Biochemist: The target is a cytoplasmic protein from Actinomycetes, and the binder is an 89-residue minibinder.
Target sequence: MLEYTDAPGDRTTEHEHPDSVMVTLSSFRRRLHAGDAYRDVDLPTGLARWLPAQRHSGENIGDTASHALFVELKDGGPARPDEARLGPE
Starting binder sequence: GNEYFVYVDVDLNALRSKDPNVPELLEKAFTILLKQAFKKSGGSTIHAVFRFKDKNGEVTTIEGEVKNDEDSIKKFVKKLIDVFLMFLQ

Predicted starting complex, target first:
């Protein structure tokens, strides 16, 4: 679980986002970039939203701080490597 | 068997927010996460492993098989929130 905060005008570099649930703790407005395309979104406080794994960057384009929690999903299919699969050691 | 494993790590030391709505929002987040895990596995049962790391560095694990139905998901999520609230106190 990660806690994220930023201020109006702040930008993130492009990064990979794992499968997660975003929980908003403030109301904020973001511009999300995927390659040359972008989408502006308003995010109300108290929202819980599934975010599939993807590569993107974001920008706070509103007048309020971004504040969210991200609950990350770490799925592995059959039993964890440290339990049954004991892969490459 | 444990056909599909889901791991969620909740590090309470990383949580700086004192927003009183966090427990309710995490309940929604854990519910969404488990529902998405069923979509990803395509199965009727998953093996969920939630690990809560407290401020002393101790790890509490809530682990079990969850069926793809509302009552099973609610019951498991209730356990998760009870543990989370215990560490907030």
Every structure and every outcome discussed here is computed; nothing has been measured. Take E24K first, on helix 1. What does it do?

Structural biologist: It is predicted to bind about as tightly as the start, which stays the best design so far. Glu24 has no lasting contact with the target, and neither does Lys24. Reversing a charge probably matters little where nothing on the target is near enough to feel it.

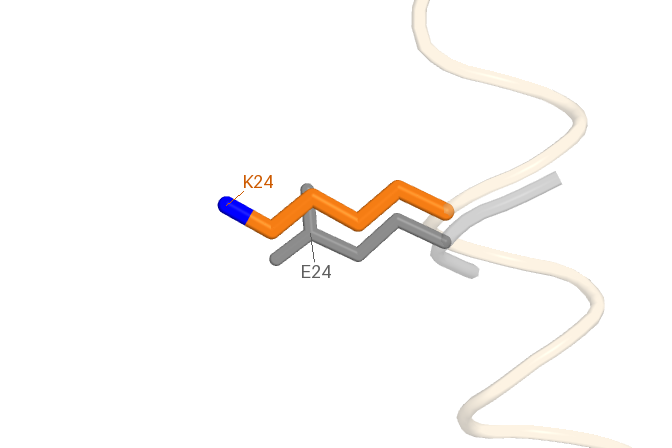
Close-up of E24K, old side chain gray and new one orange; target residues are blue in close-ups, but none is near enough to be drawn. Each close-up shows one of several predicted models, with close polar atoms joined by dashes; the text follows the consensus of the predictions, so the two can differ.

Biochemist: Next is E3S, in the loop before strand 1.

Structural biologist: By the score it is level with the start, so Ser3 is not carried forward. The binder's Glu3 only brushes the target's Gly77 and Pro78, and Ser3 loses even that. So slight a contact is probably worth little.

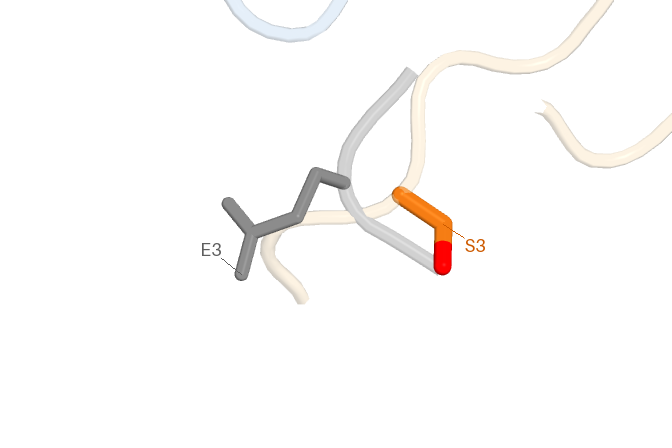
Close-up of E3S; no target residue is near enough to be drawn.

Biochemist: L15F is in the loop leading into helix 1. How does the aromatic ring compare?

Structural biologist: No real change in binding is predicted, and the start remains the best. Leu15 rests against the target's Met1 and Leu69, and Phe15 does the same. Nearby, Val22 loses Leu69 while Leu33 gains Val71. The pocket seems to accept a larger side chain as long as it is hydrophobic.

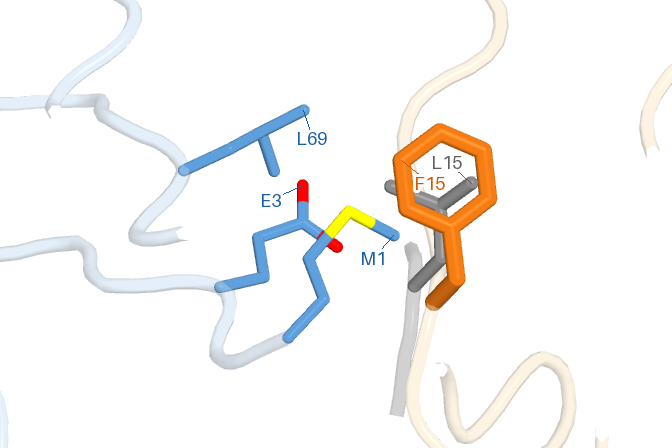
Close-up of L15F with the target's Met1, Glu3 and Leu69.

Biochemist: Now three substitutions on helix 1 together: V22I, L25V and K40S.

Structural biologist: This design is predicted to bind far more weakly, and none of the three is kept. In the start, Val22 sits against the target's Leu25 and Leu69, Leu25 against Val23 and Gly46, and Lys40 forms salt bridges with Asp19 and Asp75. The new complex is not placed confidently, so its contacts can't be read. Serine has no charge to offer those aspartates, which may hurt, but the trio doesn't show which change is to blame.

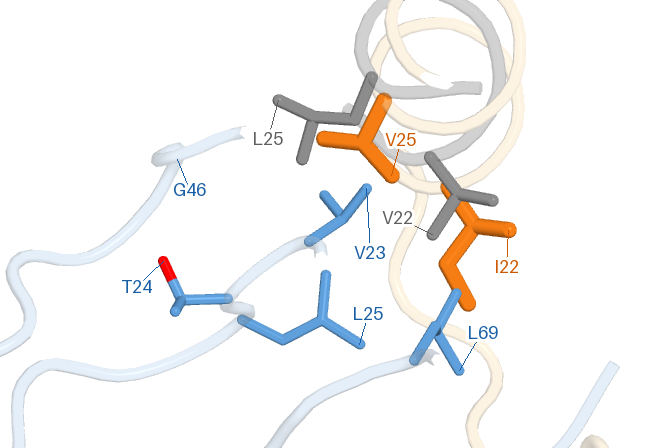
Close-up of L25V and V22I with the target's Val23, Thr24, Leu25, Gly46 and Leu69.

Biochemist: Back to the loop, with L15M.

Structural biologist: It comes out even with the start, which stays in place. Met15 keeps the contacts of Leu15 with the target's Met1 and Leu69, and Leu33 again gains Val71. Methionine is also hydrophobic and of similar size, which probably explains the tie.

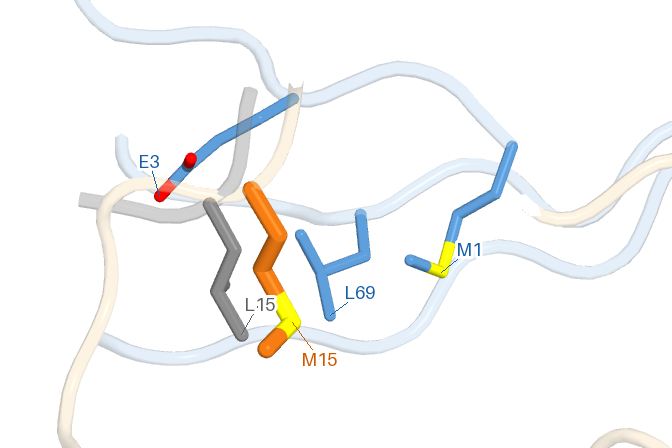
Close-up of L15M with the target's Met1, Glu3 and Leu69.

Biochemist: Y4L on strand 1 is combined with Q36A and K40Q on helix 1. What is the result?

Structural biologist: The trio is far inferior by the score, and the start stands. Tyr4 hydrogen-bonds to the target's Asp75 and lies against Gly77, Gln36 covers Trp50, and Lys40 pairs with Asp19 and Asp75. The model finds no trustworthy placement for the new version. Neutral glutamine can't form Lys40's salt bridges, a likely cost, though the three changes can't be separated.

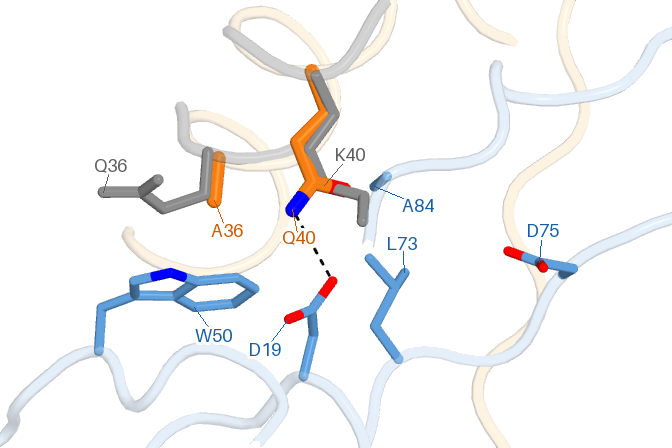
Close-up of K40Q and Q36A with the target's Asp19, Trp50, Leu73, Asp75 and Ala84.

Biochemist: The next design joins R16Y in the loop, A29I on helix 1 and R51H on strand 2.

Structural biologist: Binding is predicted to be greatly impaired, so all three are dropped. Tyr16 keeps the backbone hydrogen bond to the target's Glu3 and also leans on that residue, while position 51 has no lasting contact before or after. Ala29 touches Val21; Ile29 reaches Val21, Val23 and Val71. Meanwhile Val22 loses Leu25 and Leu69, and Phe30 loses Val71. The bulkier Ile29 may crowd its neighbors, but nothing here isolates it.

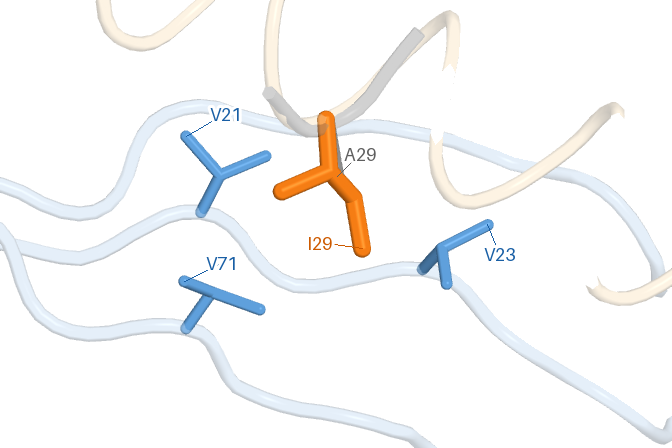
Close-up of A29I with the target's Val21, Val23 and Val71.

Biochemist: V22A trims a single side chain on helix 1.

Structural biologist: It is predicted to bind more weakly than the start, which remains the best. Val22 fits against the target's Leu25 and Leu69; Ala22 has no lasting contact with either. Ser17 also loses its backbone hydrogen bond to Glu3. Alanine is probably too small to fill the space, and here the substitution stands alone, so the loss is its own.

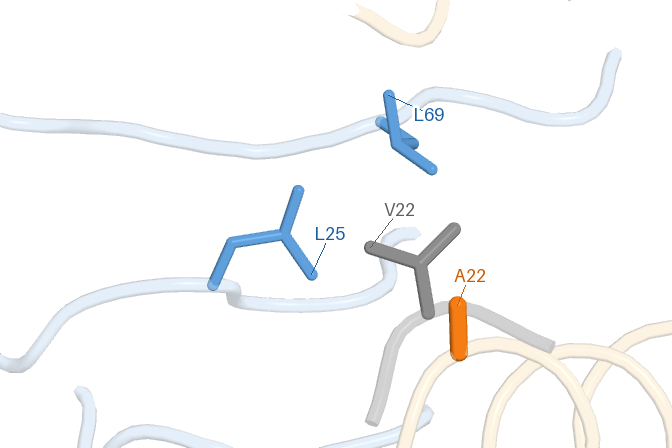
Close-up of V22A with the target's Leu25 and Leu69.

Biochemist: And S17T, in the loop just before helix 1?

Structural biologist: This one is superior by the score and becomes the best design so far, so Thr17 is carried forward. The backbone hydrogen bond to the target's Glu3 stays, and the new side chain also rests against Glu3 and Leu25. Leu33 gains Val71 as well. Threonine's extra methyl group likely adds useful contact without giving up the hydroxyl.

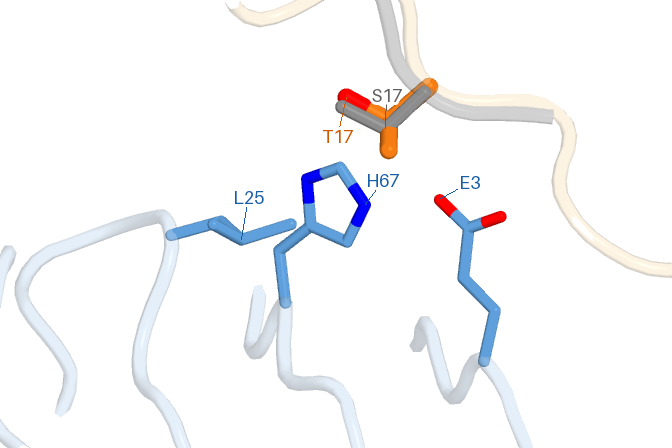
Close-up of S17T with the target's Glu3, Leu25 and His67.

Biochemist: With Thr17 in place, V22I is tried by itself.

Structural biologist: It is predicted to impair binding, and Val22 stays. Ile22 still touches the target's Leu69 but no longer Leu25. Thr17 gains hydrogen bonds to Glu3 and His67, yet gives up its packing on Glu3 and Leu25, and Leu33 loses Val71. Given that alanine also does worse here, valine's size seems to suit the spot best.

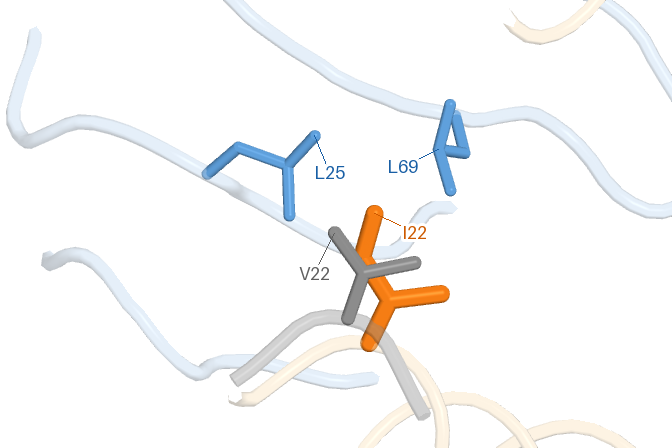
Close-up of V22I with the target's Leu25 and Leu69.

Biochemist: Q36K puts a positive charge on helix 1.

Structural biologist: The prediction barely moves, and the Thr17 design remains the best. Gln36 lies against the target's Trp50, and so does Lys36. Its charge finds no acidic partner in this model, which may be why nothing is gained.

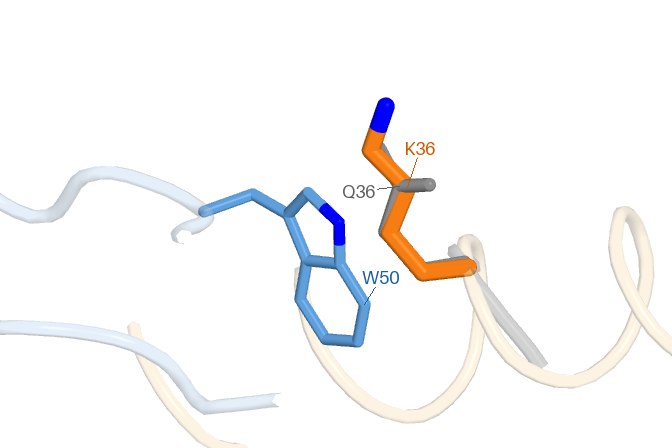
Close-up of Q36K with the target's Trp50.

Biochemist: Q36K returns alongside Y7K on strand 1 and R16K in the loop.

Structural biologist: Together they are predicted to bind more tightly, and all three are carried forward. Lys7 keeps the backbone pairing with the target's Lys74 but loses Tyr7's packing on Lys74 and Leu86. Lys16 keeps the backbone hydrogen bond to Glu3. Lys36 still covers Trp50 and now forms a salt bridge with Glu89. That new pairing of opposite charges may help, but Q36K alone changed nothing, so the gain belongs to the set.

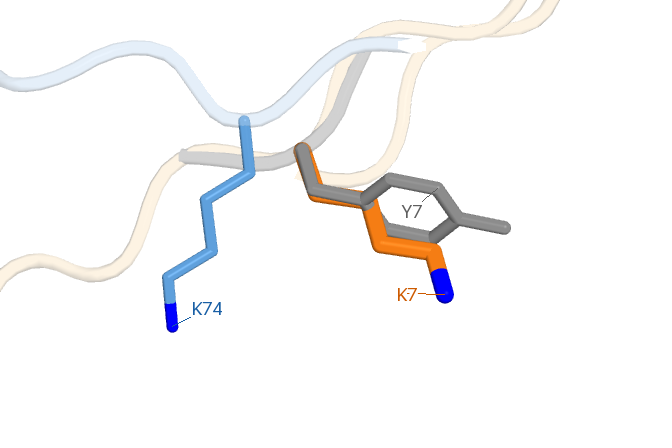
Close-up of Y7K, the old binder laid onto the new pose, with the target's Lys74.

Biochemist: Three loop positions change next: E3Q, A14V and T17N.

Structural biologist: The design is predicted to bind far more weakly, and Thr17 stays. Asn17 loses the backbone hydrogen bond to the target's Glu3 and the packing on Glu3 and Leu25, keeping only a glancing touch on His67. Val14 gains Met1, Gln3 touches nothing lasting, and Val22 loses Leu69. Losing the hold on Glu3 is a plausible cause, though the changes came together.

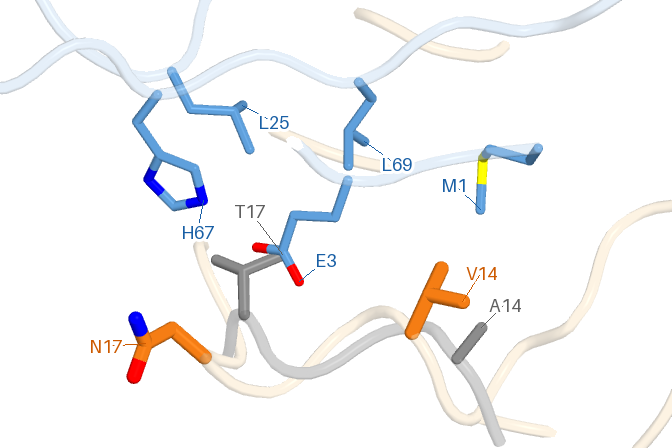
Close-up of T17N and A14V with the target's Met1, Glu3, Leu25, His67 and Leu69.

Biochemist: Then L15N in the loop, with L25N and K36R on helix 1.

Structural biologist: It is much inferior by the score, and none of it is kept. Leu15 sits on the target's Met1 and Leu69, the binder's Leu25 on Val23 and Gly46, and Lys36 on Trp50 with its salt bridge to Glu89. No reliable pose emerges for the new version. Two polar asparagines in hydrophobic surroundings are the likeliest problem, but their shares can't be divided.

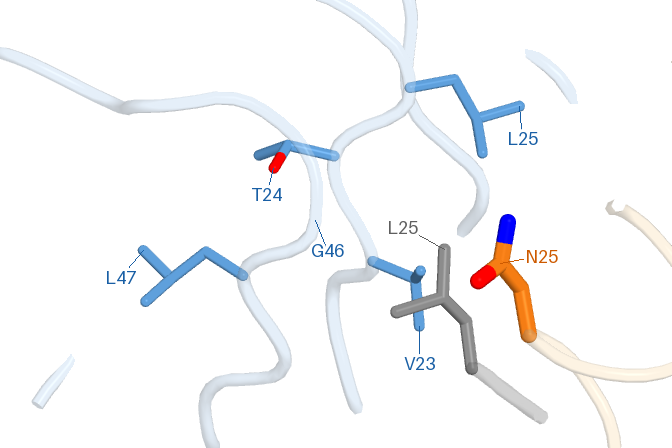
Close-up of L25N with the target's Val23, Thr24, Leu25, Gly46 and Leu47.

Biochemist: L25R, L33F and S41R are all on helix 1. How do they do together?

Structural biologist: Binding is predicted to suffer badly, and the best design so far is unchanged. Arg25 still lies against the target's Val23 and Gly46, and Phe33 spreads over Val21, Trp50, Glu72 and Leu73. Arg41 only grazes Leu73 and Asp75. On strand 1, Phe5 loses its backbone pairing with Gly76. Burying a charge at position 25 may be costly, but the contacts don't settle which substitution does the harm.

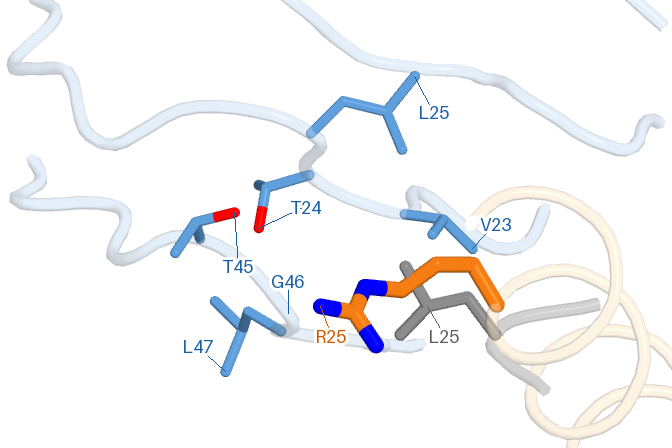
Close-up of L25R with the target's Val23, Thr24, Leu25, Thr45, Gly46 and Leu47.

Biochemist: S41T is a smaller change, near the end of helix 1.

Structural biologist: It is a tie, so Ser41 stays. Ser41 just grazes the target's Pro78 and Ala79; Thr41 has no lasting contact. Tyr4 also loses its hydrogen bond to Asp75 and its packing there, while Asp9 gains packing on Lys74. Since the prediction holds steady, those Tyr4 contacts may matter little.

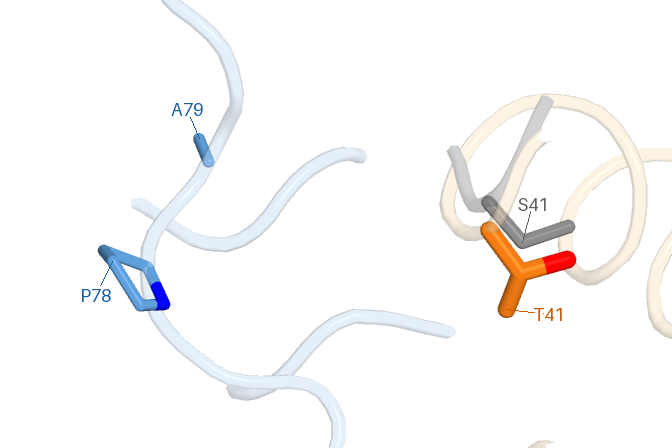
Close-up of S41T with the target's Pro78 and Ala79.

Biochemist: V6E on strand 1 comes with A29I and I32Y on helix 1.

Structural biologist: The result is predicted to be far weaker binding, and nothing is carried forward. Val6 rests on the target's Leu73, Ala29 on Val21, and Ile32 on Val21 and Ala48. The model cannot place the new complex with confidence. A charged glutamate facing Leu73 is a poor match, but the two larger helix residues could be at fault too.

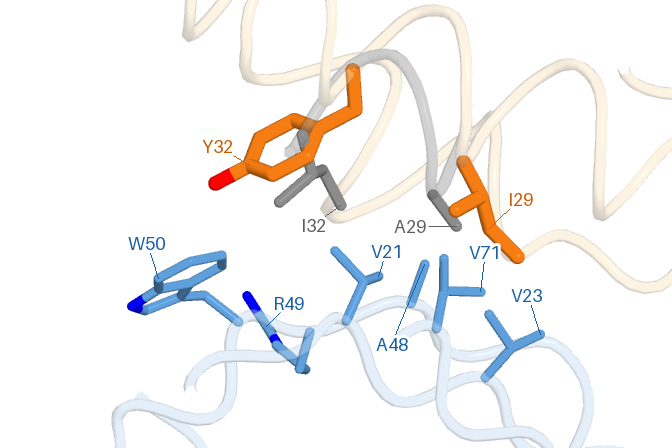
Close-up of I32Y and A29I with the target's Val21, Val23, Ala48, Arg49, Trp50 and Val71.

Biochemist: What about F5Y on strand 1, K40R on helix 1 and G43L in the loop after it?

Structural biologist: The trio is predicted to improve binding, and all three are carried forward into a new best design. Arg40 keeps the salt bridge with the target's Asp19, swaps Asp75 for Glu83, and lies along Arg80 despite the like charge. Lys7 picks up Asp75. Tyr5 loses Phe5's contacts with Asp75 and Gly76, and Leu43, like Gly43, touches nothing lasting. The rearranged charge pairs may account for the gain, but no single substitution can claim it.

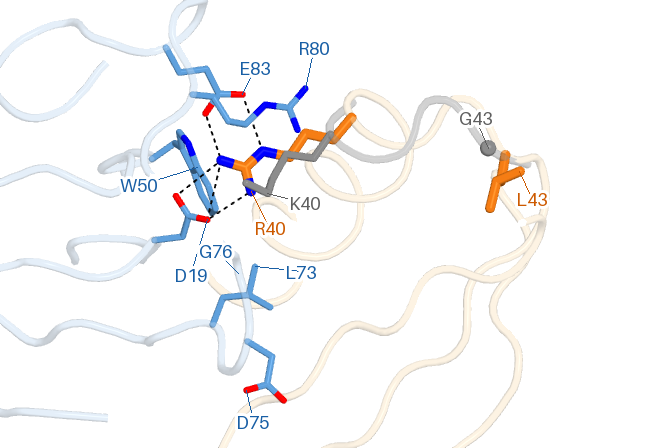
Close-up of K40R and G43L with the target's Asp19, Trp50, Leu73, Asp75, Gly76, Arg80 and Glu83.

Biochemist: On that design, A29P, K36L and R40Q are made together on helix 1.

Structural biologist: They are predicted to weaken binding severely, and all three are rejected. Leu36 still covers the target's Trp50 but loses the salt bridges to Glu83 and Glu89, and Gln40 loses every lasting contact. Pro29 touches Val21, Val23 and Val71, yet proline tends to disrupt a helix. Lost charge and a strained helix are both plausible causes, and the trial can't weigh them.

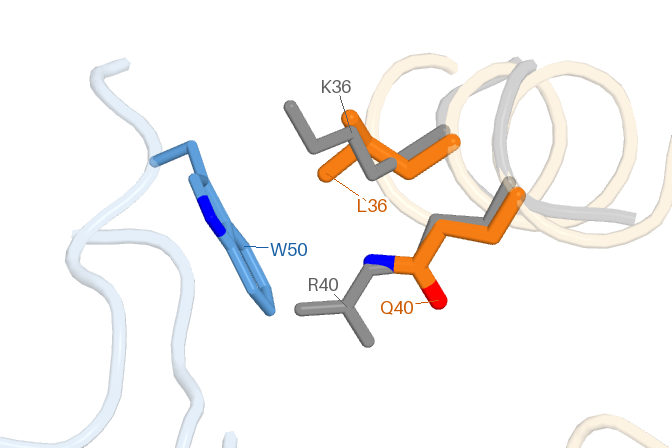
Close-up of R40Q and K36L, the old binder laid onto the new pose, with the target's Trp50.

Biochemist: Which design is the best overall, and how does it compare with the start?

Structural biologist: It is the one carrying Tyr5, Lys7, Lys16, Thr17, Lys36, Arg40 and Leu43. It is predicted to bind far more tightly than the start, with a confidently modelled interface.
Final binder sequence: GNEYYVKVDVDLNALKTKDPNVPELLEKAFTILLKKAFKRSGLSTIHAVFRFKDKNGEVTTIEGEVKNDEDSIKKFVKKLIDVFLMFLQ

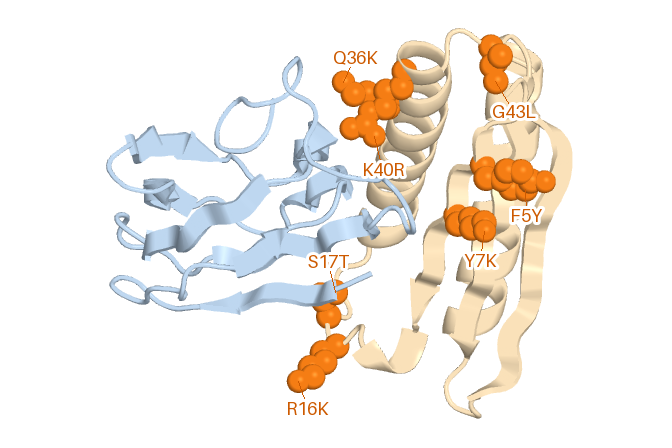
The whole final complex, target pale blue and binder pale orange, with the side chains that differ from the start as orange spheres.

Biochemist: So what does this target want from a binder?

Structural biologist: The predictions favor a hydrophobic helix face with charged residues toward its end. Val22, Leu25, Leu26, Ala29, Phe30, Ile32 and Leu33 cover the target's hydrophobic patch, which includes Val21, Leu69, Val71 and Leu73. Position 22 is the best tested: alanine and isoleucine each do worse alone, so keep valine. At position 25, every replacement came in a failed group, so leucine is the cautious choice. The same goes for a small residue at 29.

In the loop, position 15 needs a hydrophobic side chain, and leucine, methionine and phenylalanine serve equally well. Position 17 favors threonine over serine, with its backbone held to the target's Glu3.

Positive charge suits positions 36 and 40, near the target's Asp19, Glu83 and Glu89. Lysine at 36 is neutral alone and appears in a better group; arginine at 40 is supported only within its group. Neutral replacements at 40 appear only in failed groups. On strand 1, keep Val6 against Leu73; Lys7 can reach Asp75, though its own share of the gain is unknown.

Avoid polar or charged residues in the hydrophobic patch, and proline within the helix, though these warnings rest on combined changes. Positions 3, 24 and 41 tolerated the single substitutions tried, so they offer little to gain.